Biochemist: A phenylalanine in a loop of this sortase, from a Chloroflexota bacterium, has antibody side chains gathered all around it. What else does the Fv touch?

The target is: MTVPDFGIDLPVVSSQLEVPGNPPSYPLCDVAQYLTSFSQPGEEGTVYIYGHAREGMLLRLLQESLQKNGAALLGARVEVDTSDGQTYVYLIDLVKRHARDFSIAEELAQGEEQVVLQTSEGPTGTVPKLQVGARLVETSPTPADRPPPKPKPTVCA

The starting Fv is: VH: QVQLVQSGAEVKKPGASVKVSCKASGYTFTDYTMHWVRQAPGQRLEWMGWIEPIIDLARYSQKFQDRVTITRDTSTTTAYMELSSLRSEDTAVYYCALPGGGRRGEWLSIWGQGTMVTVSS VL: DIVMTQSPDSLAVSLGERATINCKSSQSLLYTKEQKNALAWYQQKPGQPPNLLIYWASTRASGVPDRFSGSGSGTDFTLTISSLQAEDVAVYYCHQYRSLSHTFGGGTKVEIK

Here is the predicted structure of the unmutated complex.
């Protein structure tokens, strides 16, 4: 998953992936994670991706959200490459600060597809959350010269 | 073997709150959502809400959203449902339930034994 | 919230006869890309939690007898018990999980005539 305009490039692993020594529900480092309880890319509804607000991860989303309610994020691309060789391109159209629920995942018409990028606004694993919503605008084959990522999920130091 | 074991029966007065616990075992607690469903005597099942334990966010039915809070403790693999401002019509059996095999908080395959909450003056 | 309406409220059927239970939703439960309907059926006997019978509108859960079948699509769904047995006396509920806010039908009590 990438957000090129903001220098975000993270491999995405399942929320069910376990790394020995990581506390339950605590996000892994050096990866983003998708919630298995939500949609996959290409399915109707919401793909829900979360991660730490750290440098090299989702920190830039949090930093931009502090300026004019995240106005600079609007219209930016979010790209998700899937293991079946497809690239899904979304455009950010919603920045939800101080989120305490899932309502962003319900703000879709039937048949629409979105991705939500989430990080904690305070200490990791706490509420409220920053939620950045992006609507699907394009699906295309992943370029053959773009290798699959090799995720190295780690316990955060 | 997956098990959901709920706290014991409770008797409450109108205006009080109740907090029902649901201890989960036999699976990775954070891999599945947890749902709460109630049933008043002789009445229909009512879905109350669910929690996504990884992000600690819940979704509530419109009927209960002003009075219900669903939480979890990942260290004890326990989910909680708290209902406030109790009325006599809140007398019901309260269930926790897990979705079966699916994504998106789907059908409910594993159910707790139920907790009877009685609200009387 | 998606409103779920079951009919009839109660049904009396002779042993070995067919029981038919209907469920209607206020919105389509169909995932059009996947061609799956987000509907489940449950059986509940007195003093017990509900037991899952059917999911994805027509898929029987493990251990559910072949006499139980589900059908329908979109907004109209049916649970059929092809040959009623004594142990099938229960209340039956439909349940939608198309929305993040789930809803149950009002239930149908099935009795032996």
């Amino acid at each position: 998953m990438t957000v090129p305009d903001f220098g975000i490039d993270l491999p995405v692993v399942s929320s069910q992936l376990e790394v020995p020594g990581n506390p339950p529900s605590y996000p892994l480092c050096d990866v983003a994670q998708y919630l298995t309880s939500f949609s996959q890319p290409g399915e109707e509804g919401t793909v829900y991706i979360y991660g730490h607000a750290r440098e090299g991860m989702l920190l830039r989303l949090l930093q931009e959200s502090l300026q004019k309610n995240g106005a600079a994020l609007l219209g930016a691309r979010v790209e998700v490459d899937t293991s079946d060789g497809q690239t899904y391109v979304y455009l950010i159209d919603l920045v939800k600060r101080h989120a305490r629920d899932f309502s962003i995942a319900e703000e879709l018409a039937q048949g629409e597809e979105q991705v939500v990028l989430q990080t904690s606004e305070g200490p990791t694993g706490t509420v409220p959350k920053l939620q950045v919503g992006a609507r699907l605008v394009e699906t295309s084959p992943t370029p053959a010269d773009r290798p699959p990522p090799k995720p190295k999920p780690t316990v955060c130091a | 073997q997956v098990q959901l074991v709920q706290s014991g029966a409770e008797v409450k007065k109108p205006g009080a709150s109740v907090k029902v616990s649901c201890k989960a075992s036999g699976y990775t607690f954070t891999d599945y959502t947890m749902h709460w469903v109630r049933q008043a005597p002789g009445q229909r099942l009512e879905w109350m809400g669910w929690i996504e334990p990884i992000i600690d966010l819940a979704r509530y039915s419109q009927k209960f959203q002003d009075r219900v809070t669903i939480t979890r403790d990942t260290s004890t693999t326990t989910a909680y449902m708290e209902l406030s401002s109790l009325r006599s019509e809140d007398t019901a059996v309260y269930y926790c339930a897990l979705p079966g095999g699916g994504r998106r908080g789907e059908w409910l395959s594993i159910w707790g034994q139920g907790t009877m909450v009685t609200v009387s003056s | 919230d998606i409103v779920m309406t079951q009919s009839p409220d109660s049904l009396a059927v002779s042993l070995g006869e067919r029981a038919t239970i209907n469920c209607k939703s206020s919105q389509s439960l169909l995932y059009t890309k996947e061609q799956k309907n987000a509907l489940a059926w449950y059986q509940q006997k007195p003093g017990q939690p509900p037991n899952l019978l059917i999911y994805w509108a027509s898929t029987r859960a493990s251990g559910v007898p072949d006499r139980f079948s589900g059908s329908g699509s979109g907004t109209d769904f049916t649970l059929t018990i092809s040959s009623l047995q004594a142990e099938d006396v229960a209340v039956y509920y439909c349940h939608q999980y198309r929305s993040l806010s789930h809803t149950f039908g009002g239930g149908t009590k099935v009795e032996i005539k």

Structural biologist: These structures and binding effects are all predictions, so experiments might show something different. Numbering is sequential along each chain; HC and LC mark the antibody's heavy and light chains, and unprefixed residues are the target's. That phenylalanine, F102, and L35 meet CDR-H2, while CDR-H3 and the LC loops face acidic E43, E44 and E113.

Biochemist: What does LC E34N/R98L do?

Structural biologist: LC E34 sits against the like-charged E43, and LC R98 forms a salt bridge with E44. This candidate is predicted to bind far worse. It has no reliable pose, so contacts cannot tell us which swap matters.

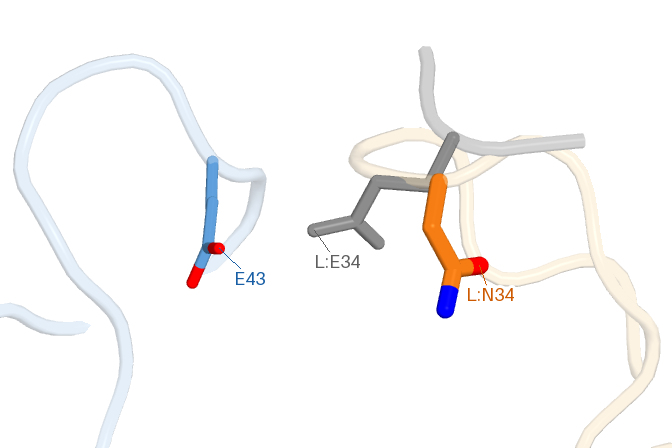
LC E34N near target E43, overlaid on the parent's pose, with the old side chain gray, the new one orange and the target blue. Each close-up shows one of several predicted models, with close polar atoms joined by dashes; the text goes by what most predictions agree on, which may be fewer bonds.

Biochemist: LC K33 in CDR-L1 hydrogen-bonds to the G42 backbone and pairs with E113. How about LC K33N?

Structural biologist: That is expected to hurt. Asparagine keeps the backbone bond but loses the salt bridge, suggesting that the positive charge matters.

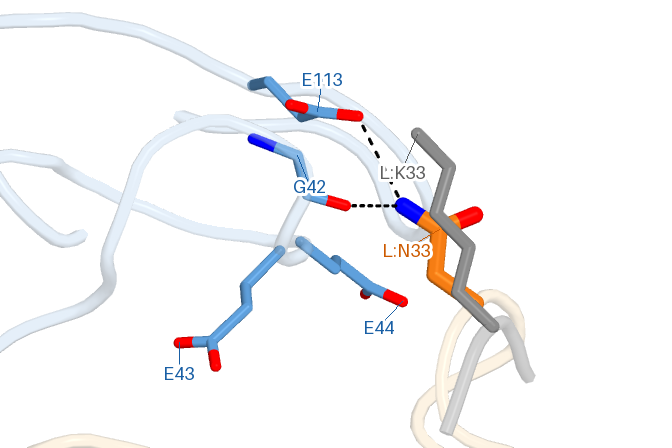
LC K33N with target G42, E43, E44 and E113.

Biochemist: And HC A58W with LC Y31H/K33L?

Structural biologist: HC A58 grazes D101 and F102, LC Y31 rests on E44, and LC K33 holds G42 and E113. Predicted binding is far worse, with no dependable pose. Removing the lysine's charge may contribute.

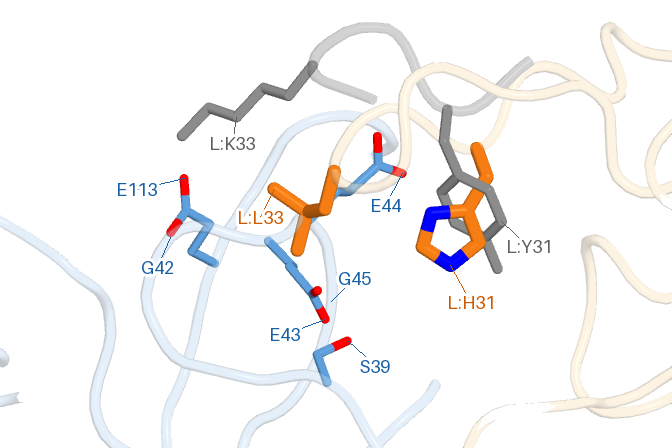
LC Y31H/K33L overlaid on the parent's pose, near target G42, E44 and E113.

Biochemist: HC I55 nestles among L35, Y48, F102 and Q118, while HC A58 is peripheral. What about HC I55Y/A58M?

Structural biologist: The pair is expected to hurt badly, and its placement is uncertain. Tyrosine may be too bulky for that pocket, though its effect is not isolated.

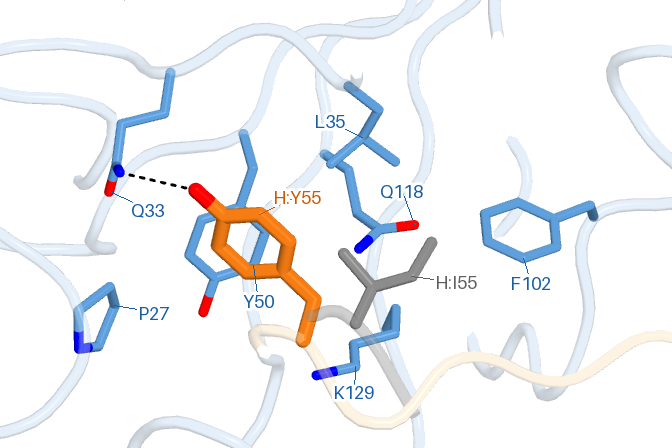
HC I55Y among target L35, Y50, F102 and Q118.

Biochemist: What happens with HC I54K/L57Y/R59Y?

Structural biologist: HC I54 touches S15, L35 and Y50; HC L57 lies along R100 to F102, V127 and K129; HC R59 meets F102 and pairs with E106. The candidate is predicted to bind far worse. No convincing pose emerges, but placing a charge against hydrophobic residues could be costly.

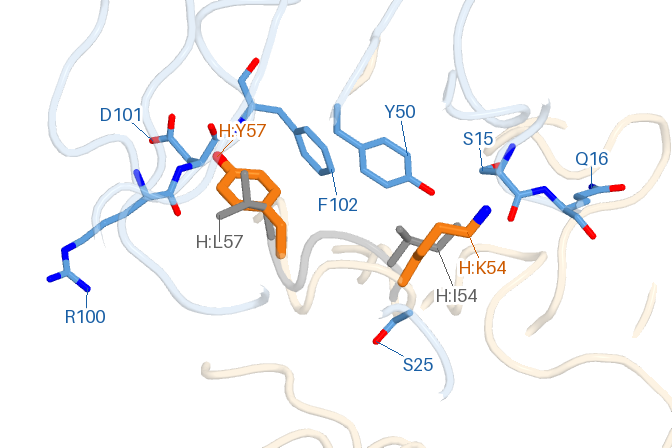
HC I54K/L57Y overlaid on the parent's pose, near target S15, Y50, R100 and F102.

Biochemist: LC S101 in CDR-L3 only brushes E106. What does LC S101K give?

Structural biologist: It is predicted to bind better and becomes the parent, the design that further swaps build on. Lysine still makes little contact with E106, while HC R59 gains packing against S103. Longer-range attraction to the glutamate is a plausible reason.

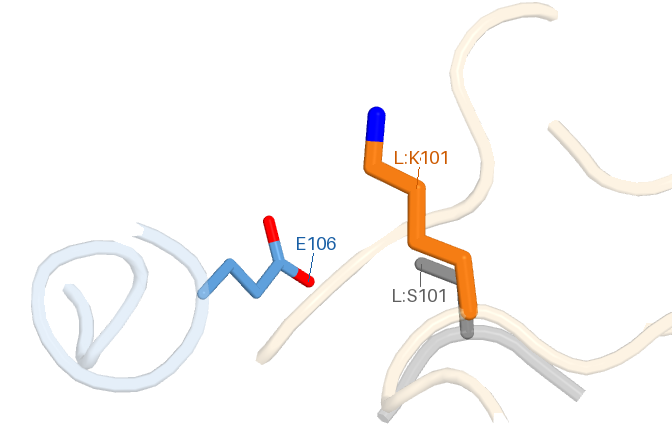
LC S101K beside target E106.

Biochemist: From there, HC L57R with LC T32P/K101R?

Structural biologist: HC L57 packs against R100 to F102 and K129; LC T32 skims E44, and LC K101 skims E106. These swaps are expected to hurt greatly, leaving no trustworthy pose. R100 and K129 might repel the incoming HC arginine, or proline might distort CDR-L1.

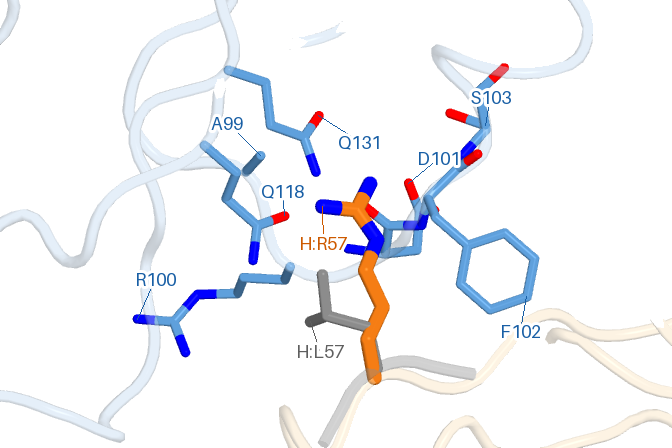
HC L57R overlaid on the parent's pose, near target R100, D101 and F102.

Biochemist: How about HC D31N/I54M with LC R98Y?

Structural biologist: HC D31 in CDR-H1 touches Q16, HC I54 contacts S15, S25, L35 and Y50, and LC R98 pairs with E44. The combination is expected to help and becomes the parent. Both HC replacements keep their partners, while the tyrosine packs against and hydrogen-bonds to E44 and Q110. Hydrogen bonds also appear from HC E52 to S37, framework HC R72 to S25, and the LC S28 backbone to Q110. That wider network may explain the gain, though no single swap can take credit.

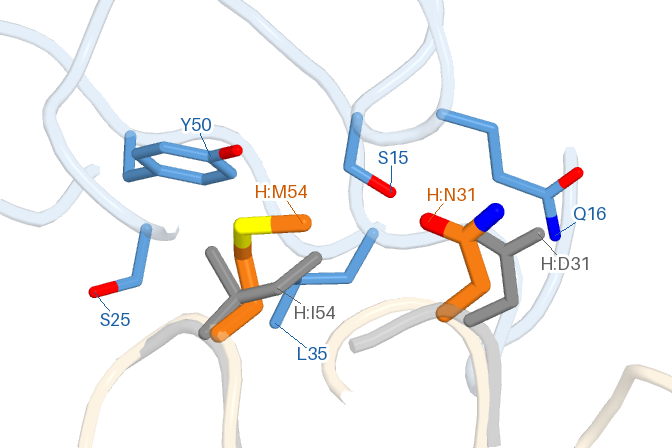
HC D31N/I54M with target S15, Q16, S25, L35 and Y50.

Biochemist: And HC R59Q with LC K33R?

Structural biologist: HC R59 now forms salt bridges with D101 and E106 and touches F102 and S103; LC K33 pairs with E113. This candidate is predicted to bind better, and both swaps carry forward. Glutamine hydrogen-bonds to E106 and the F102 backbone, while arginine holds both E113 and the G42 backbone. The HC I55 backbone also bonds to K129. Together these may outweigh some packing lost by HC M54 and LC L100.

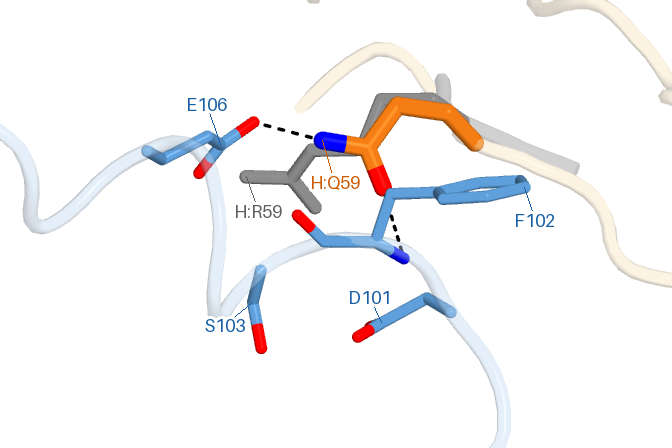
HC R59Q with target D101, F102, S103 and E106.

Biochemist: Besides that bond, HC I55 contacts L35, Y48, Y50 and F102. What does HC I55V do?

Structural biologist: Predicted binding is about the same, so the parent stays. Valine gives up Y48 and the K129 bond but reaches Q118, and neighboring side chains gain packing, which may compensate.

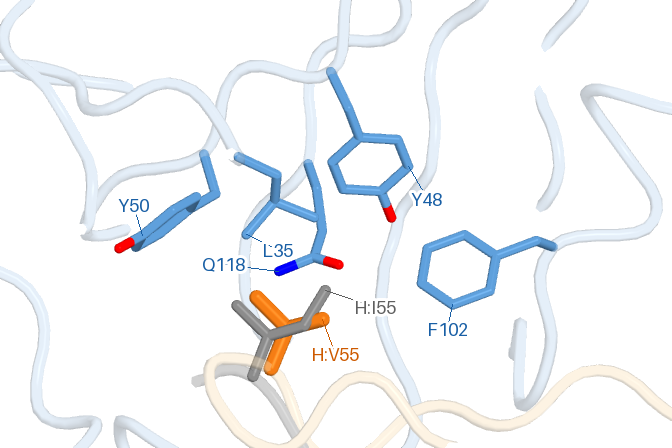
HC I55V among target L35, Y48, Y50, F102 and Q118.

Biochemist: What about HC A58F/R104K?

Structural biologist: HC A58 lightly contacts R100 to F102. HC R104 in CDR-H3 pairs with E43 and bonds to the S37 and E44 backbones. Little change in binding is expected, and neither swap is kept. The phenylalanine's backbone bonds to R100 and F102; lysine retains both backbone partners but trades E43 for a hydrogen bond to S39. Gains and losses may cancel.

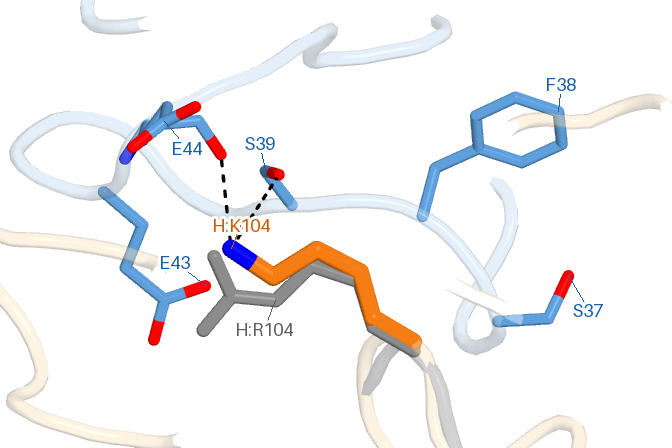
HC R104K with target S37, S39, E43 and E44.

Biochemist: The antibody's own HC E106 hardly reaches S37. How does HC E106S fare?

Structural biologist: It is predicted to bind much like the parent, which stays. Serine has no stable target contact, and HC R104 loses its E44 bond at little apparent cost.

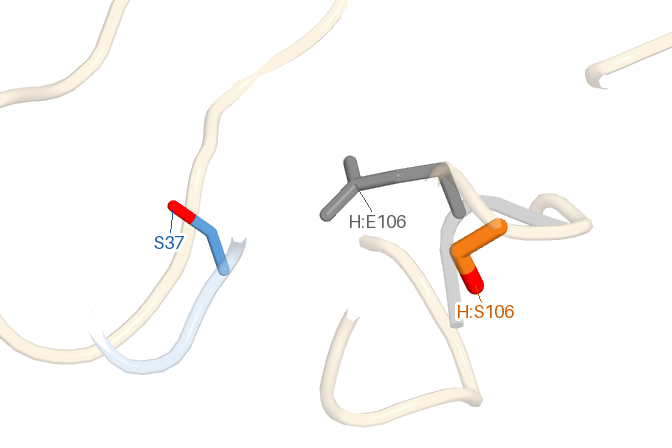
HC E106S near target S37.

Biochemist: And HC M54I/A58M with LC E34H?

Structural biologist: HC M54 rests on S15, S25 and L35, HC A58 skims R100 to F102, and LC E34 lies near E43. The set is expected to hurt substantially. Isoleucine touches S15 and Y50, the new methionine remains peripheral, and histidine packs against E43. HC E52 loses its S37 bond and HC R103 its packing with Q40 and E43, possibly explaining the drop without singling out a swap.

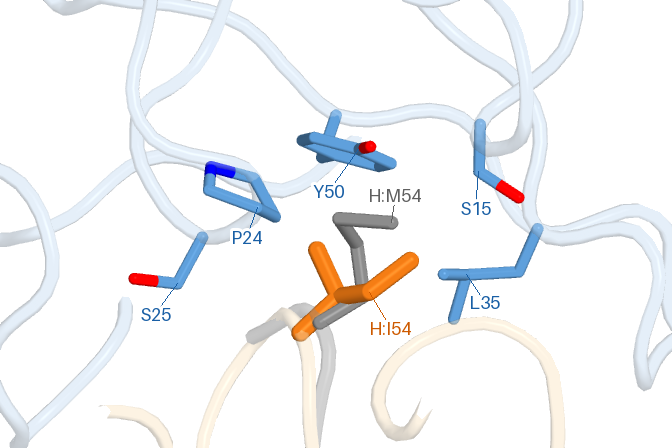
HC M54I with target S15, S25, L35 and Y50.

Biochemist: What about HC E106D, at that glancing contact with S37?

Structural biologist: Essentially no change in binding is predicted, and the parent stands. Aspartate, like serine, finds no lasting partner, so this side chain probably contributes little.

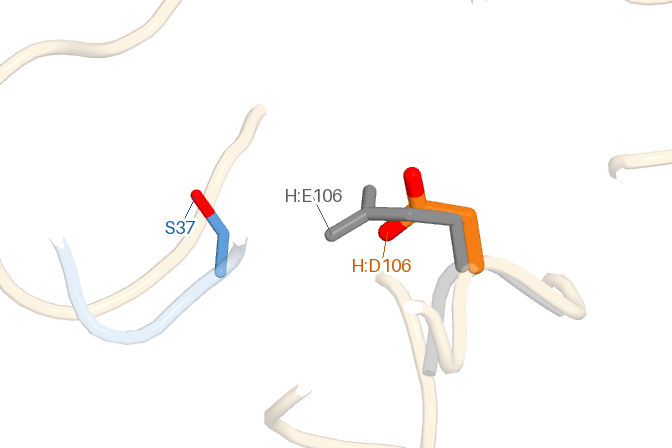
HC E106D near target S37.

Biochemist: HC E52 in CDR-H2 lies against L35 and F102 and hydrogen-bonds to S37. What does HC E52P do?

Structural biologist: It is predicted to bind far worse. Proline keeps the packing but loses the bond, while HC W50 leaves F102 and HC M54 leaves S15 and L35. Despite a few new contacts, this suggests that the glutamate helps position the loop.

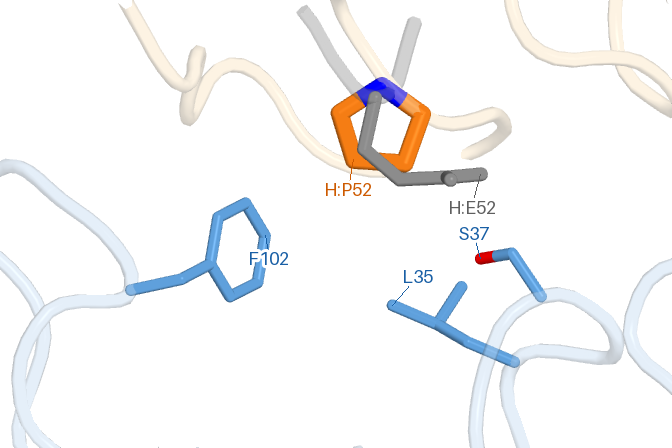
HC E52P with target L35, S37 and F102.

Biochemist: And HC E52V/R104G with LC R33G?

Structural biologist: HC E52 meets L35, F102 and S37; HC R104 holds S37, E43 and E44; LC R33 holds G42 and E113. These swaps are expected to hurt. Valine keeps only the packing, the glycines lose both salt bridges, and HC M54 again loses contacts. New CDR-H1 hydrogen bonds to Q16, E18 and P24 may soften the loss.

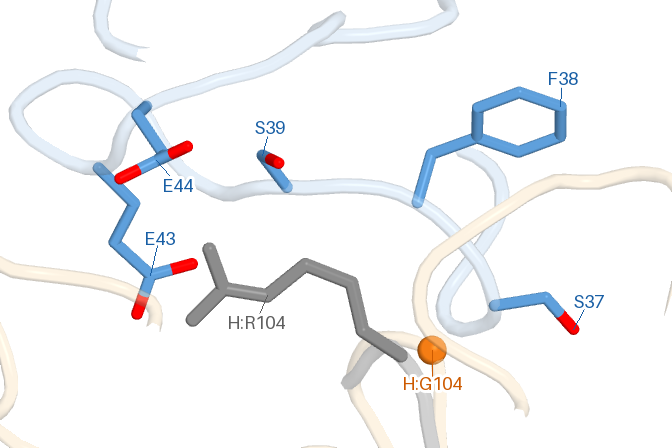
HC R104G with target S37, F38, E43 and E44.

Biochemist: Which candidate comes out best overall?

Structural biologist: The one carrying HC D31N/I54M/R59Q and LC K33R/R98Y/S101K, which is predicted to bind far better than the start.

Its sequence is: VH: QVQLVQSGAEVKKPGASVKVSCKASGYTFTNYTMHWVRQAPGQRLEWMGWIEPMIDLAQYSQKFQDRVTITRDTSTTTAYMELSSLRSEDTAVYYCALPGGGRRGEWLSIWGQGTMVTVSS VL: DIVMTQSPDSLAVSLGERATINCKSSQSLLYTREQKNALAWYQQKPGQPPNLLIYWASTRASGVPDRFSGSGSGTDFTLTISSLQAEDVAVYYCHQYYSLKHTFGGGTKVEIK

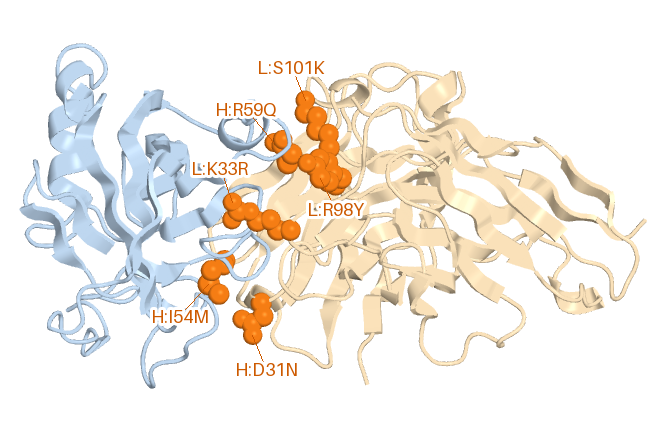
The final complex, with the target pale blue, the binder pale orange and the changed side chains as orange spheres.

Biochemist: So what does this target want from a binder?

Structural biologist: The predictions favor hydrophobic CDR-H2 side chains over L35, F38 and F102: HC W50, HC M54, HC L57, and isoleucine or valine at HC 55. Among them, HC E52 supplies a hydrogen bond to S37.

Toward the acidic residues, they favor positive charges: LC 33 at E113, HC R103 and HC R104 at E43, and LC K101, which forms a salt bridge with E106 in the final model. Neutral hydrogen-bonding residues also fit, as HC Q59 and LC Y98 suggest, though each arrives with other swaps. HC 106 is tolerant.

They argue against proline at HC 52 and against losing the charge at LC 33. More tentatively, because the evidence comes from combined swaps, they disfavor positive charges at HC 54 or HC 57 and tyrosine at HC 55 or HC 57.